# Fitting an antibody to a DUF4087 protein

A protein surface that mixes charged and greasy side chains poses a double problem. A binder gains by covering the greasy ones, but any charge it strips of water needs a new partner. Here the surface belongs to a DUF4087 domain-containing protein from Gammaproteobacteria, and the binder is an antibody Fv.

Target sequence, possibly one domain of the protein: MKYFVILVSCIIIFSLWPSWSDGPYEVYWIDGEKSLGYSLGEGAYIRRIESPRKMEANEKYISMYACPDDSCGFYYIDKTKDHQFAEASEFVFGPYTKAKFMELQQTMLLPKLDTE

Starting design: VH: DVQLQESGPSLVKPSQTLSLTCSVTGDSISSGVWSWIRKFPGNRLEYMGYVLNSRITLYNPSLKSRISITRDTSKNQYYLDLNSVTTEDTATYYCANKNFAYWGQGTLVTVSA VL: DIVLTQSPATLSVTPGNSVSLSCRASQSVGSLLHWYQQKSHESPRLLIKYASELVSGIPSRFSGSGSGTDFTLSINSVETEDFGMYFCQQVRSSLPTFGGGTKLEIK

Every structure here is modeled, and every verdict on binding is a prediction drawn from those models, not a measurement. Numbering is sequential along each chain. Antibody residues are marked VH or VL, and unmarked residues belong to the target. Each round mutates the working design, the best so far. At the outset, the model cannot place the antibody reliably on the target.

## Round 1: VH Phe100Leu and VL Leu32Phe

Consider VH Phe100Leu together with VL Leu32Phe. The pair is predicted to hurt binding. It removes an aromatic ring from CDR-H3 and adds one to CDR-L1, but neither version docks convincingly, so no contacts explain the loss. The starting design stays.

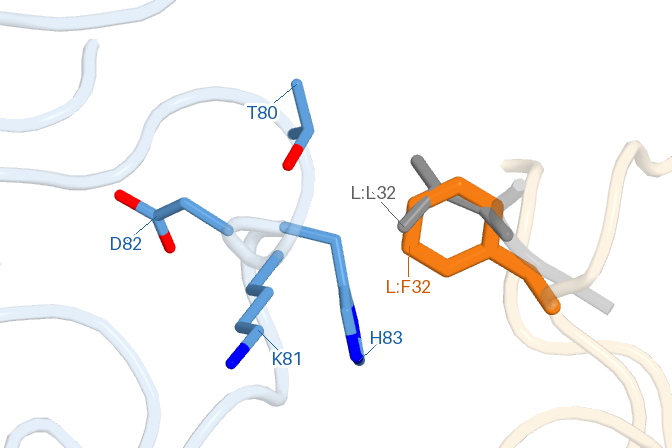
VL Leu32Phe near target Thr80, Lys81, Asp82 and His83, with the old side chain gray, the new one orange and target residues blue, as in all close-ups. Only one of the repeated predictions is pictured each time, with dashes for its possible hydrogen bonds; the description keeps to bonds found in a majority of the models.

## Round 2: VH Lys98Ile

Relative to the working design, VH Lys98Ile strengthens the predicted association. A credible pose emerges, with the CDR-H3 isoleucine against target Phe85 and Glu87. Lysine might seem the natural partner for a glutamate, but a branched hydrocarbon probably suits the neighboring ring better and costs less to remove from water. The mutation is carried forward.

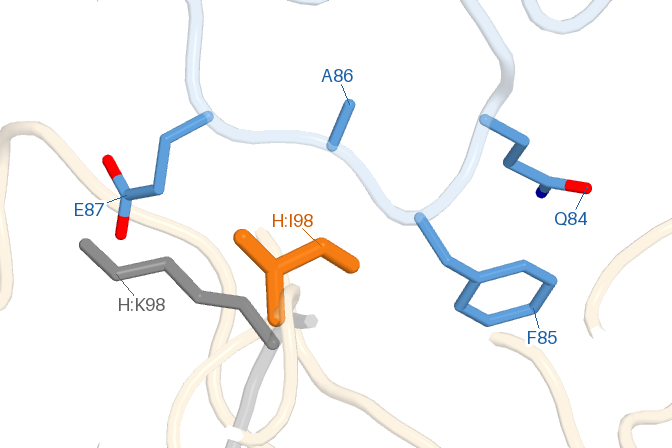
VH Lys98Ile beside target Gln84, Phe85, Ala86 and Glu87.

## Round 3: VH Asn97Ile and VL Tyr50Asp

Applied to the working design, VH Asn97Ile with VL Tyr50Asp strongly disfavors modeled binding, and the pose becomes uncertain. VH Asn97 of CDR-H3 only grazes target Glu87, but VL Tyr50 of CDR-L2 hydrogen-bonds to His83 and Glu90 and rests against His83 and Phe91. An aspartate there could be repelled by Glu90, although either mutation may be responsible. Both are dropped.

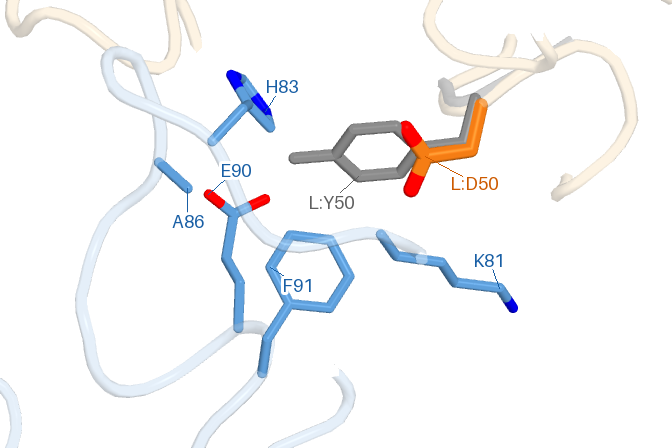
VL Tyr50Asp, laid onto the earlier design's pose, with target Lys81, His83, Glu90 and Phe91.

## Round 4: VH Ile98Asn, VL Tyr50Ser and VL Glu53Phe

With VH Ile98Asn, VL Tyr50Ser and VL Glu53Phe, predicted binding goes down, and no dependable pose remains. The set removes the isoleucine that covers target Phe85, the tyrosine ring beside His83 and Phe91, and the CDR-L2 glutamate that forms a salt bridge with Lys81. Any of these losses could matter, and none of the mutations is kept.

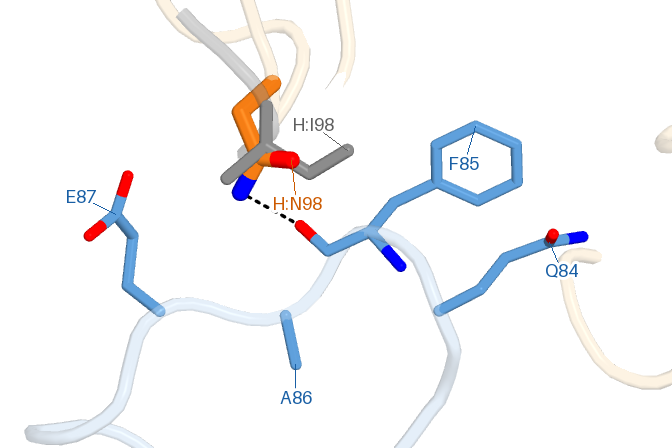
VH Ile98Asn near target Gln84, Phe85, Ala86 and Glu87.

## Round 5: VL Tyr50Leu, VL Glu53Ala and VL Pro96Ile

Per the model, combining VL Tyr50Leu, VL Glu53Ala and VL Pro96Ile probably impairs recognition severely. Leucine cannot make the tyrosine's hydrogen bonds, alanine cannot pair with target Lys81, and isoleucine replaces a rigid CDR-L3 proline that lies against Phe85. The variant has no trustworthy placement, the blame cannot be divided, and the working design stands.

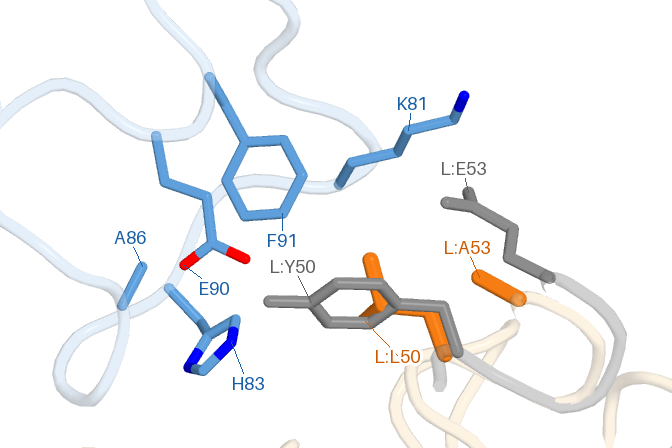
VL Tyr50Leu and VL Glu53Ala near target Lys81, His83, Glu90 and Phe91.

## Round 6: VL Tyr50Val

Take VL Tyr50Val by itself. It is predicted to help binding. Valine keeps the contact with target Phe91 and meets Lys81, while giving up the hydrogen bonds to His83 and Glu90. VH Asn99 also loses its hold on Glu90.

The contacts alone do not explain the gain, though a compact side chain may let the surfaces settle together better. Evidently the tyrosine is dispensable, and the earlier setbacks may reflect the particular replacements or their companion mutations. Valine joins the working design.

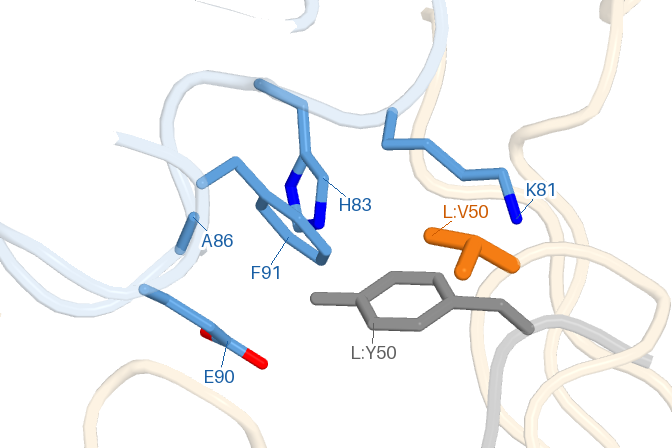
VL Tyr50Val among target Lys81, His83, Glu90 and Phe91.

## Round 7: VH Tyr50Lys and VL Val91Ala

Compared with the working design, VH Tyr50Lys plus VL Val91Ala greatly weakens the computed association and leaves the docking unresolved. VH Tyr50 of CDR-H2 and VL Val91 of CDR-L3 both touch target Phe85, and the valine also meets His83. Introducing a charge on one side and trimming the other plausibly spoils the ring's nonpolar surroundings. Neither mutation is retained.

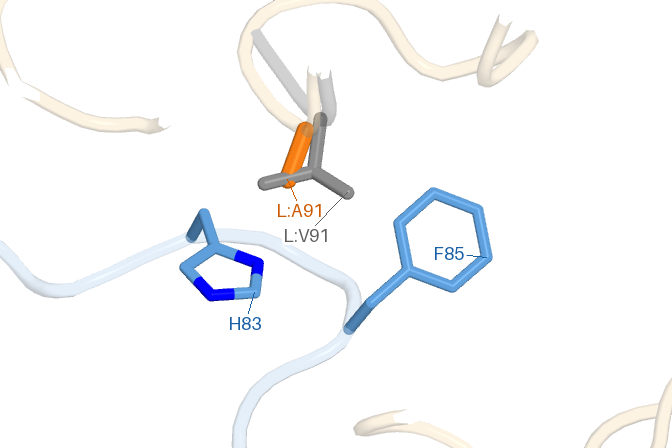
VL Val91Ala, laid onto the earlier design's pose, with target His83 and Phe85.

## Round 8: VH Ile56Trp and VL Ser31Leu

Introduced together, VH Ile56Trp and VL Ser31Leu strongly favor predicted binding. In CDR-H2, isoleucine reaches only target Ala44, whereas tryptophan spreads across Leu40, Gly41, Glu42 and Ala44. In CDR-L1, a serine that brushes Thr80 becomes a leucine lying against Lys81, whose long side chain offers hydrocarbon as well as charge. VH Asn99 also regains its hydrogen bond to Glu90.

Wider coverage probably explains the gain, though neither mutation can be credited alone. Both are carried forward.

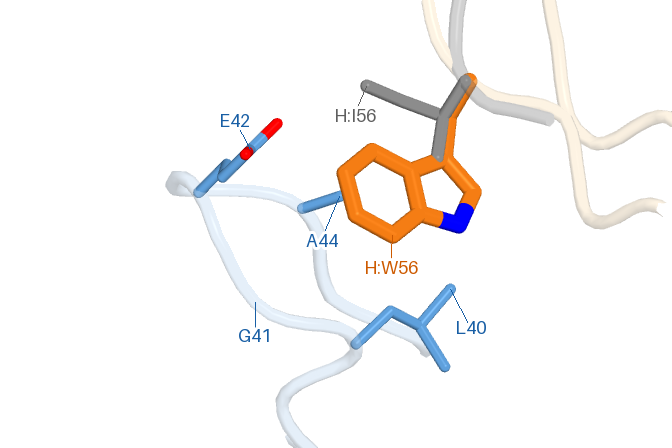
VH Ile56Trp with target Leu40, Gly41, Glu42 and Ala44.

## Round 9: VH Leu52Tyr

With VH Leu52Tyr, predicted binding stays about where it is. The CDR-H2 leucine skims target Leu40 and Tyr45. Tyrosine presses against both, reaches Ile46 and hydrogen-bonds to the Tyr45 backbone. The cost of burying its hydroxyl or fitting its ring may cancel these additions. Leucine stays.

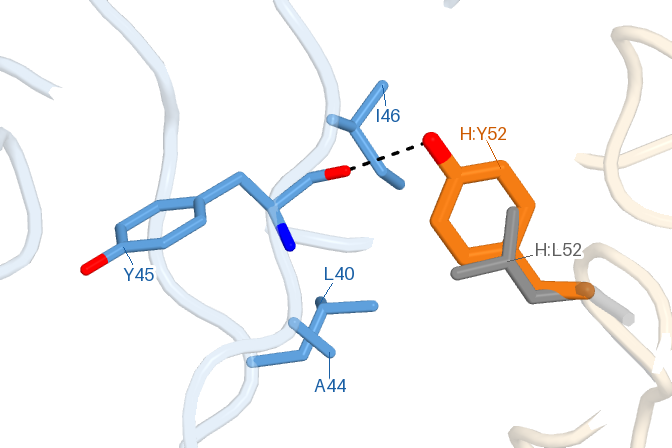
VH Leu52Tyr beside target Leu40, Ala44, Tyr45 and Ile46.

## Round 10: VL Val91Pro

According to the model, VL Val91Pro probably impairs recognition. Proline touches target His83 and Phe85 just as valine does, so the contacts offer no explanation. Its constrained backbone and missing amide hydrogen may unsettle CDR-L3. Valine is retained.

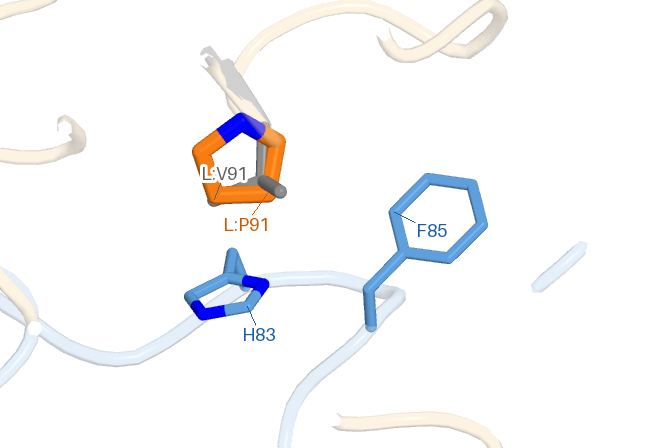
VL Val91Pro against target His83 and Phe85.

## Round 11: VH Leu52Tyr and VH Ala101Arg

Now consider VH Leu52Tyr paired with VH Ala101Arg. Predicted binding hardly changes. The tyrosine again turns a glancing contact into a closer fit with target Leu40, Tyr45 and Ile46, including the backbone hydrogen bond. At VH position 101 in CDR-H3, neither alanine nor arginine engages the target consistently. The pair is set aside.

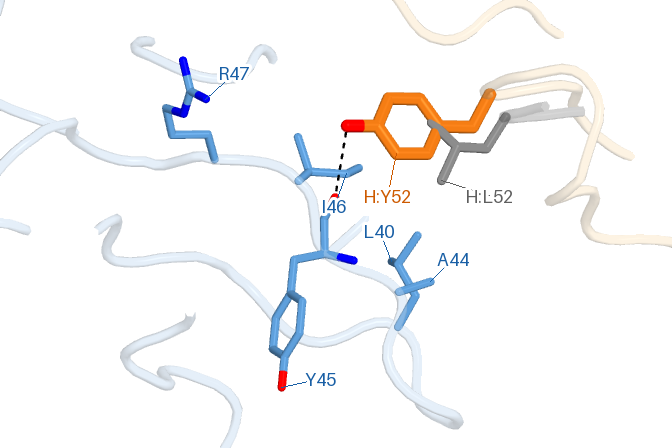
VH Leu52Tyr with target Leu40, Ala44, Tyr45, Ile46 and Arg47.

## Round 12: VH Ala101Arg

Relative to the working design, VH Ala101Arg alone leaves the modeled association essentially unaltered. Neither side chain makes a lasting target contact, and a positive charge without a partner appears to add little, even near an acidic surface. The working design is unchanged.

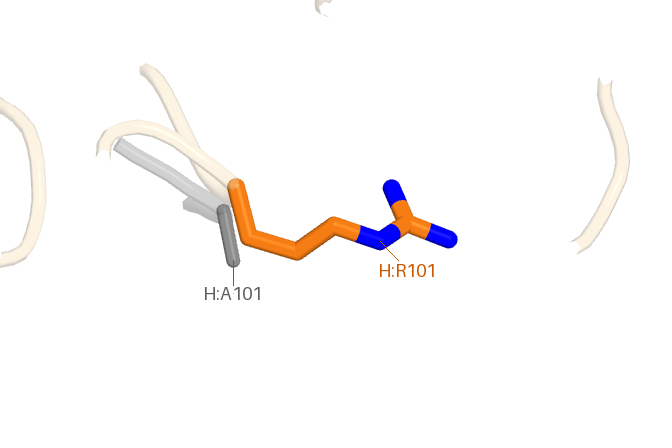
VH Ala101Arg, with no target residue close enough to be drawn.

## Round 13: VH Val33Leu, VH Trp56Tyr and VH Ala101Arg

Applied as a set, VH Val33Leu, VH Trp56Tyr and VH Ala101Arg favor computed binding. In CDR-H1, valine scarcely reaches target Ile46, while the longer leucine spans Ile46 and Phe85. The tyrosine gives up tryptophan's contacts with Gly41 and Glu42, but keeps Leu40 and Ala44 and hydrogen-bonds to the Leu40 backbone. Elsewhere, VH Ile98 takes over contact with Ala86 from VH Asn99, and VL Leu31 extends to Thr80.

The arginine still has no steady partner and was neutral alone, so the gain probably comes from one or both of the other mutations. All three are carried forward.

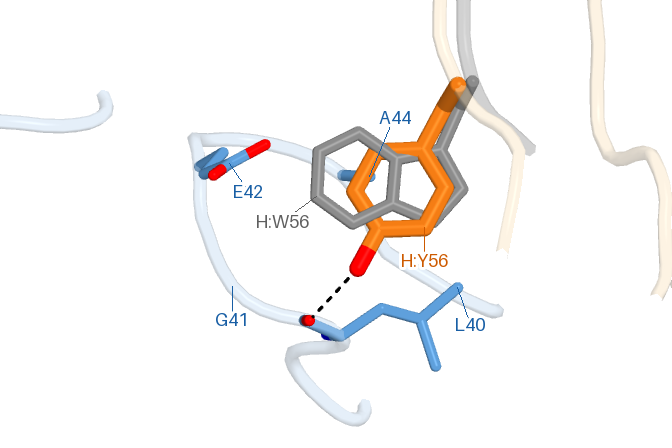
VH Trp56Tyr, with the old binder laid onto the new pose, beside target Leu40, Gly41, Glu42 and Ala44.

## Round 14: VH Asn99His

With VH Asn99His, predicted binding falls sharply. Both CDR-H3 side chains lie against target Glu87, but with histidine present, neighboring VH Ile98 loses Ala86 and Glu87. The bulkier ring probably displaces the loop, and a new hydrogen bond from the VL Ser94 backbone to Gln84 does not compensate. Asparagine stays.

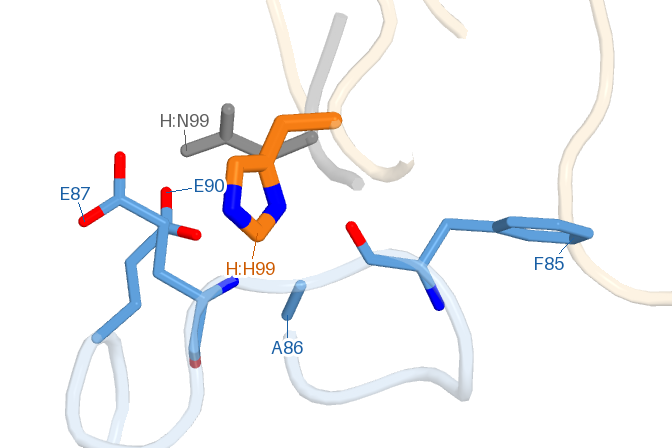
VH Asn99His near target Phe85, Ala86, Glu87 and Glu90.

## Round 15: VL Val91Gly

Per the model, VL Val91Gly probably does serious harm to recognition. Glycine loses target Phe85 and only brushes His83. Hydrogen bonds appear between the VH Asn99 and Phe85 backbones and from the VL Ser93 backbone to Gln84, but seem a poor exchange. Taken with the alanine and proline variants, this suggests the position needs both valine's bulk and its backbone preferences. Valine remains.

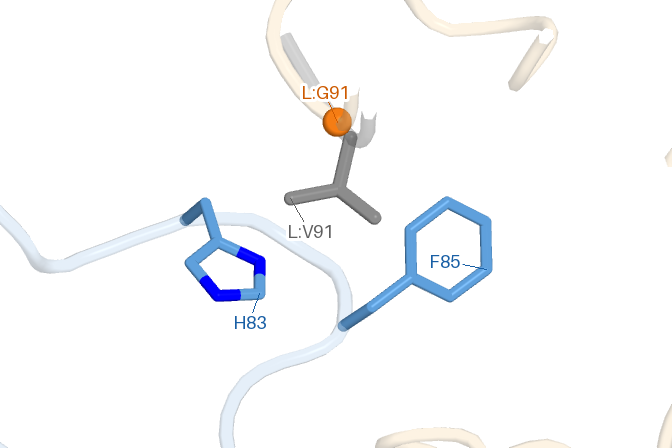
VL Val91Gly beside target His83 and Phe85.

## Round 16: VH Leu52Ile, VH Asn97Gln and VL Lys49Leu

Take VH Leu52Ile, VH Asn97Gln and VL Lys49Leu together. They are predicted to hurt binding badly. Light contact with target Leu40, Ala44 and Ile46 shrinks to Leu40 alone at VH position 52. The longer glutamine loses the hydrogen bond that VH Asn97 now makes to Glu87. In the framework, VL Lys49 trades its salt bridge with Glu90 for a leucine contact with Phe91.

VH Asn99 gains a hydrogen bond to Glu87 and VH Arg101 a salt bridge with Glu90, but VH Ile98 slips off Ala86 and Glu87. The substitute partners may come at the price of a shifted CDR-H3. No single cause is isolated, and the set is dropped.

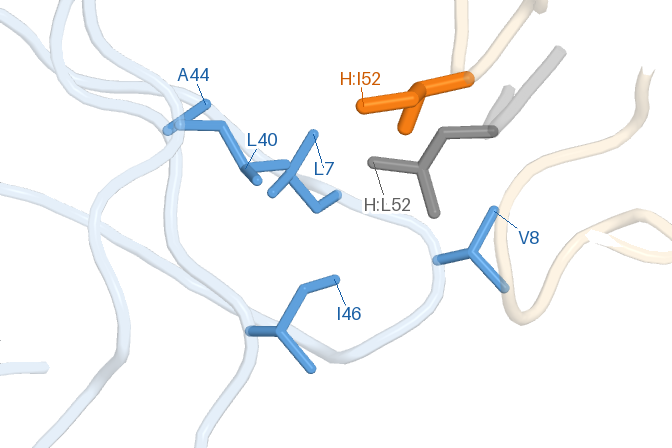
VH Leu52Ile with target Leu7, Val8, Leu40, Ala44 and Ile46.

## Round 17: VH Gly32Ser

Against the working design, VH Gly32Ser makes no appreciable difference to the predicted association. Both residues merely graze target Ile46 from CDR-H1, so the added hydroxyl seems to find no use. Glycine stays.

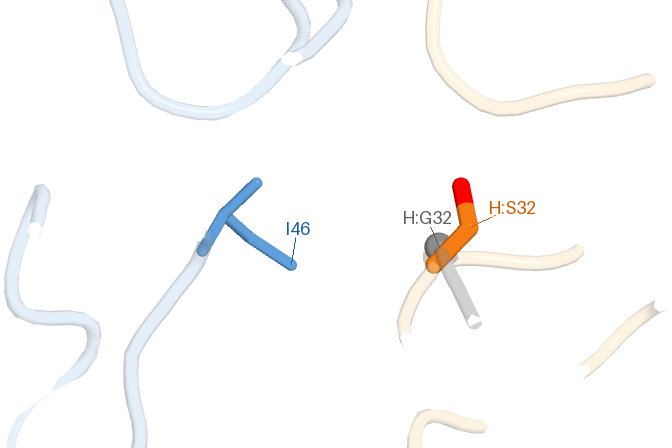
VH Gly32Ser near target Ile46.

## What the target asks of a binder

The best design overall comes from round 13. It carries VH Val33Leu, VH Ile56Tyr, VH Lys98Ile, VH Ala101Arg, VL Ser31Leu and VL Tyr50Val. Its interface is modeled with confidence, and its predicted binding is far better than that of the starting design.

Final design: VH: DVQLQESGPSLVKPSQTLSLTCSVTGDSISSGLWSWIRKFPGNRLEYMGYVLNSRYTLYNPSLKSRISITRDTSKNQYYLDLNSVTTEDTATYYCANINFRYWGQGTLVTVSA VL: DIVLTQSPATLSVTPGNSVSLSCRASQSVGLLLHWYQQKSHESPRLLIKVASELVSGIPSRFSGSGSGTDFTLSINSVETEDFGMYFCQQVRSSLPTFGGGTKLEIK

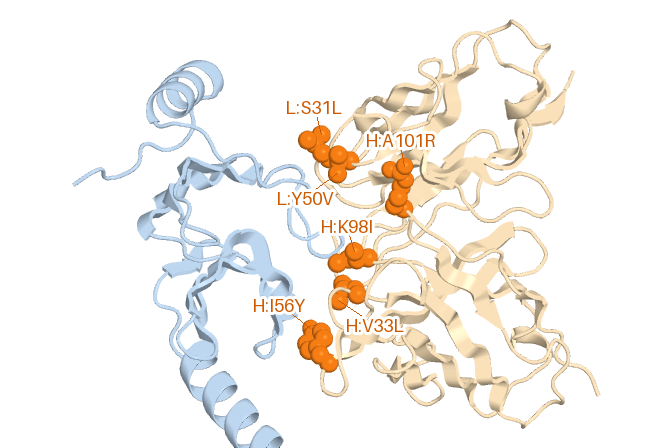
The final complex, with the target pale blue, the binder pale orange and side chains that differ from the start as orange spheres.

Above all, the predictions favor a nonpolar enclosure for target Phe85, built from VH Leu33, Tyr47, Tyr50, Ile98 and Phe100 together with VL Val91 and Pro96. To one side, they favor an aromatic residue at VH position 56 covering Leu40 and Ala44. To the other, aliphatic VL Leu31, Leu32 and Val50 lie along Lys81 and between them reach Thr80, His83 and Phe91.

In the preferred model, the target's charges have matching partners: VL Glu53 for Lys81, VL Lys49 for Glu90, and the short amide of VH Asn97 for Glu87, with VH Asn99 alongside. These were changed only in combinations, except for VH Asn99, so their individual worth is less certain.

The predictions argue against glycine or proline at VL position 91, histidine at VH position 99, and charged or polar replacements around Phe85. The mutations tried singly at VH positions 32, 52 and 101 offer little. Extra hydrogen bonds do not reliably help, and the models favor keeping the close fit around Phe85 and CDR-H3 intact.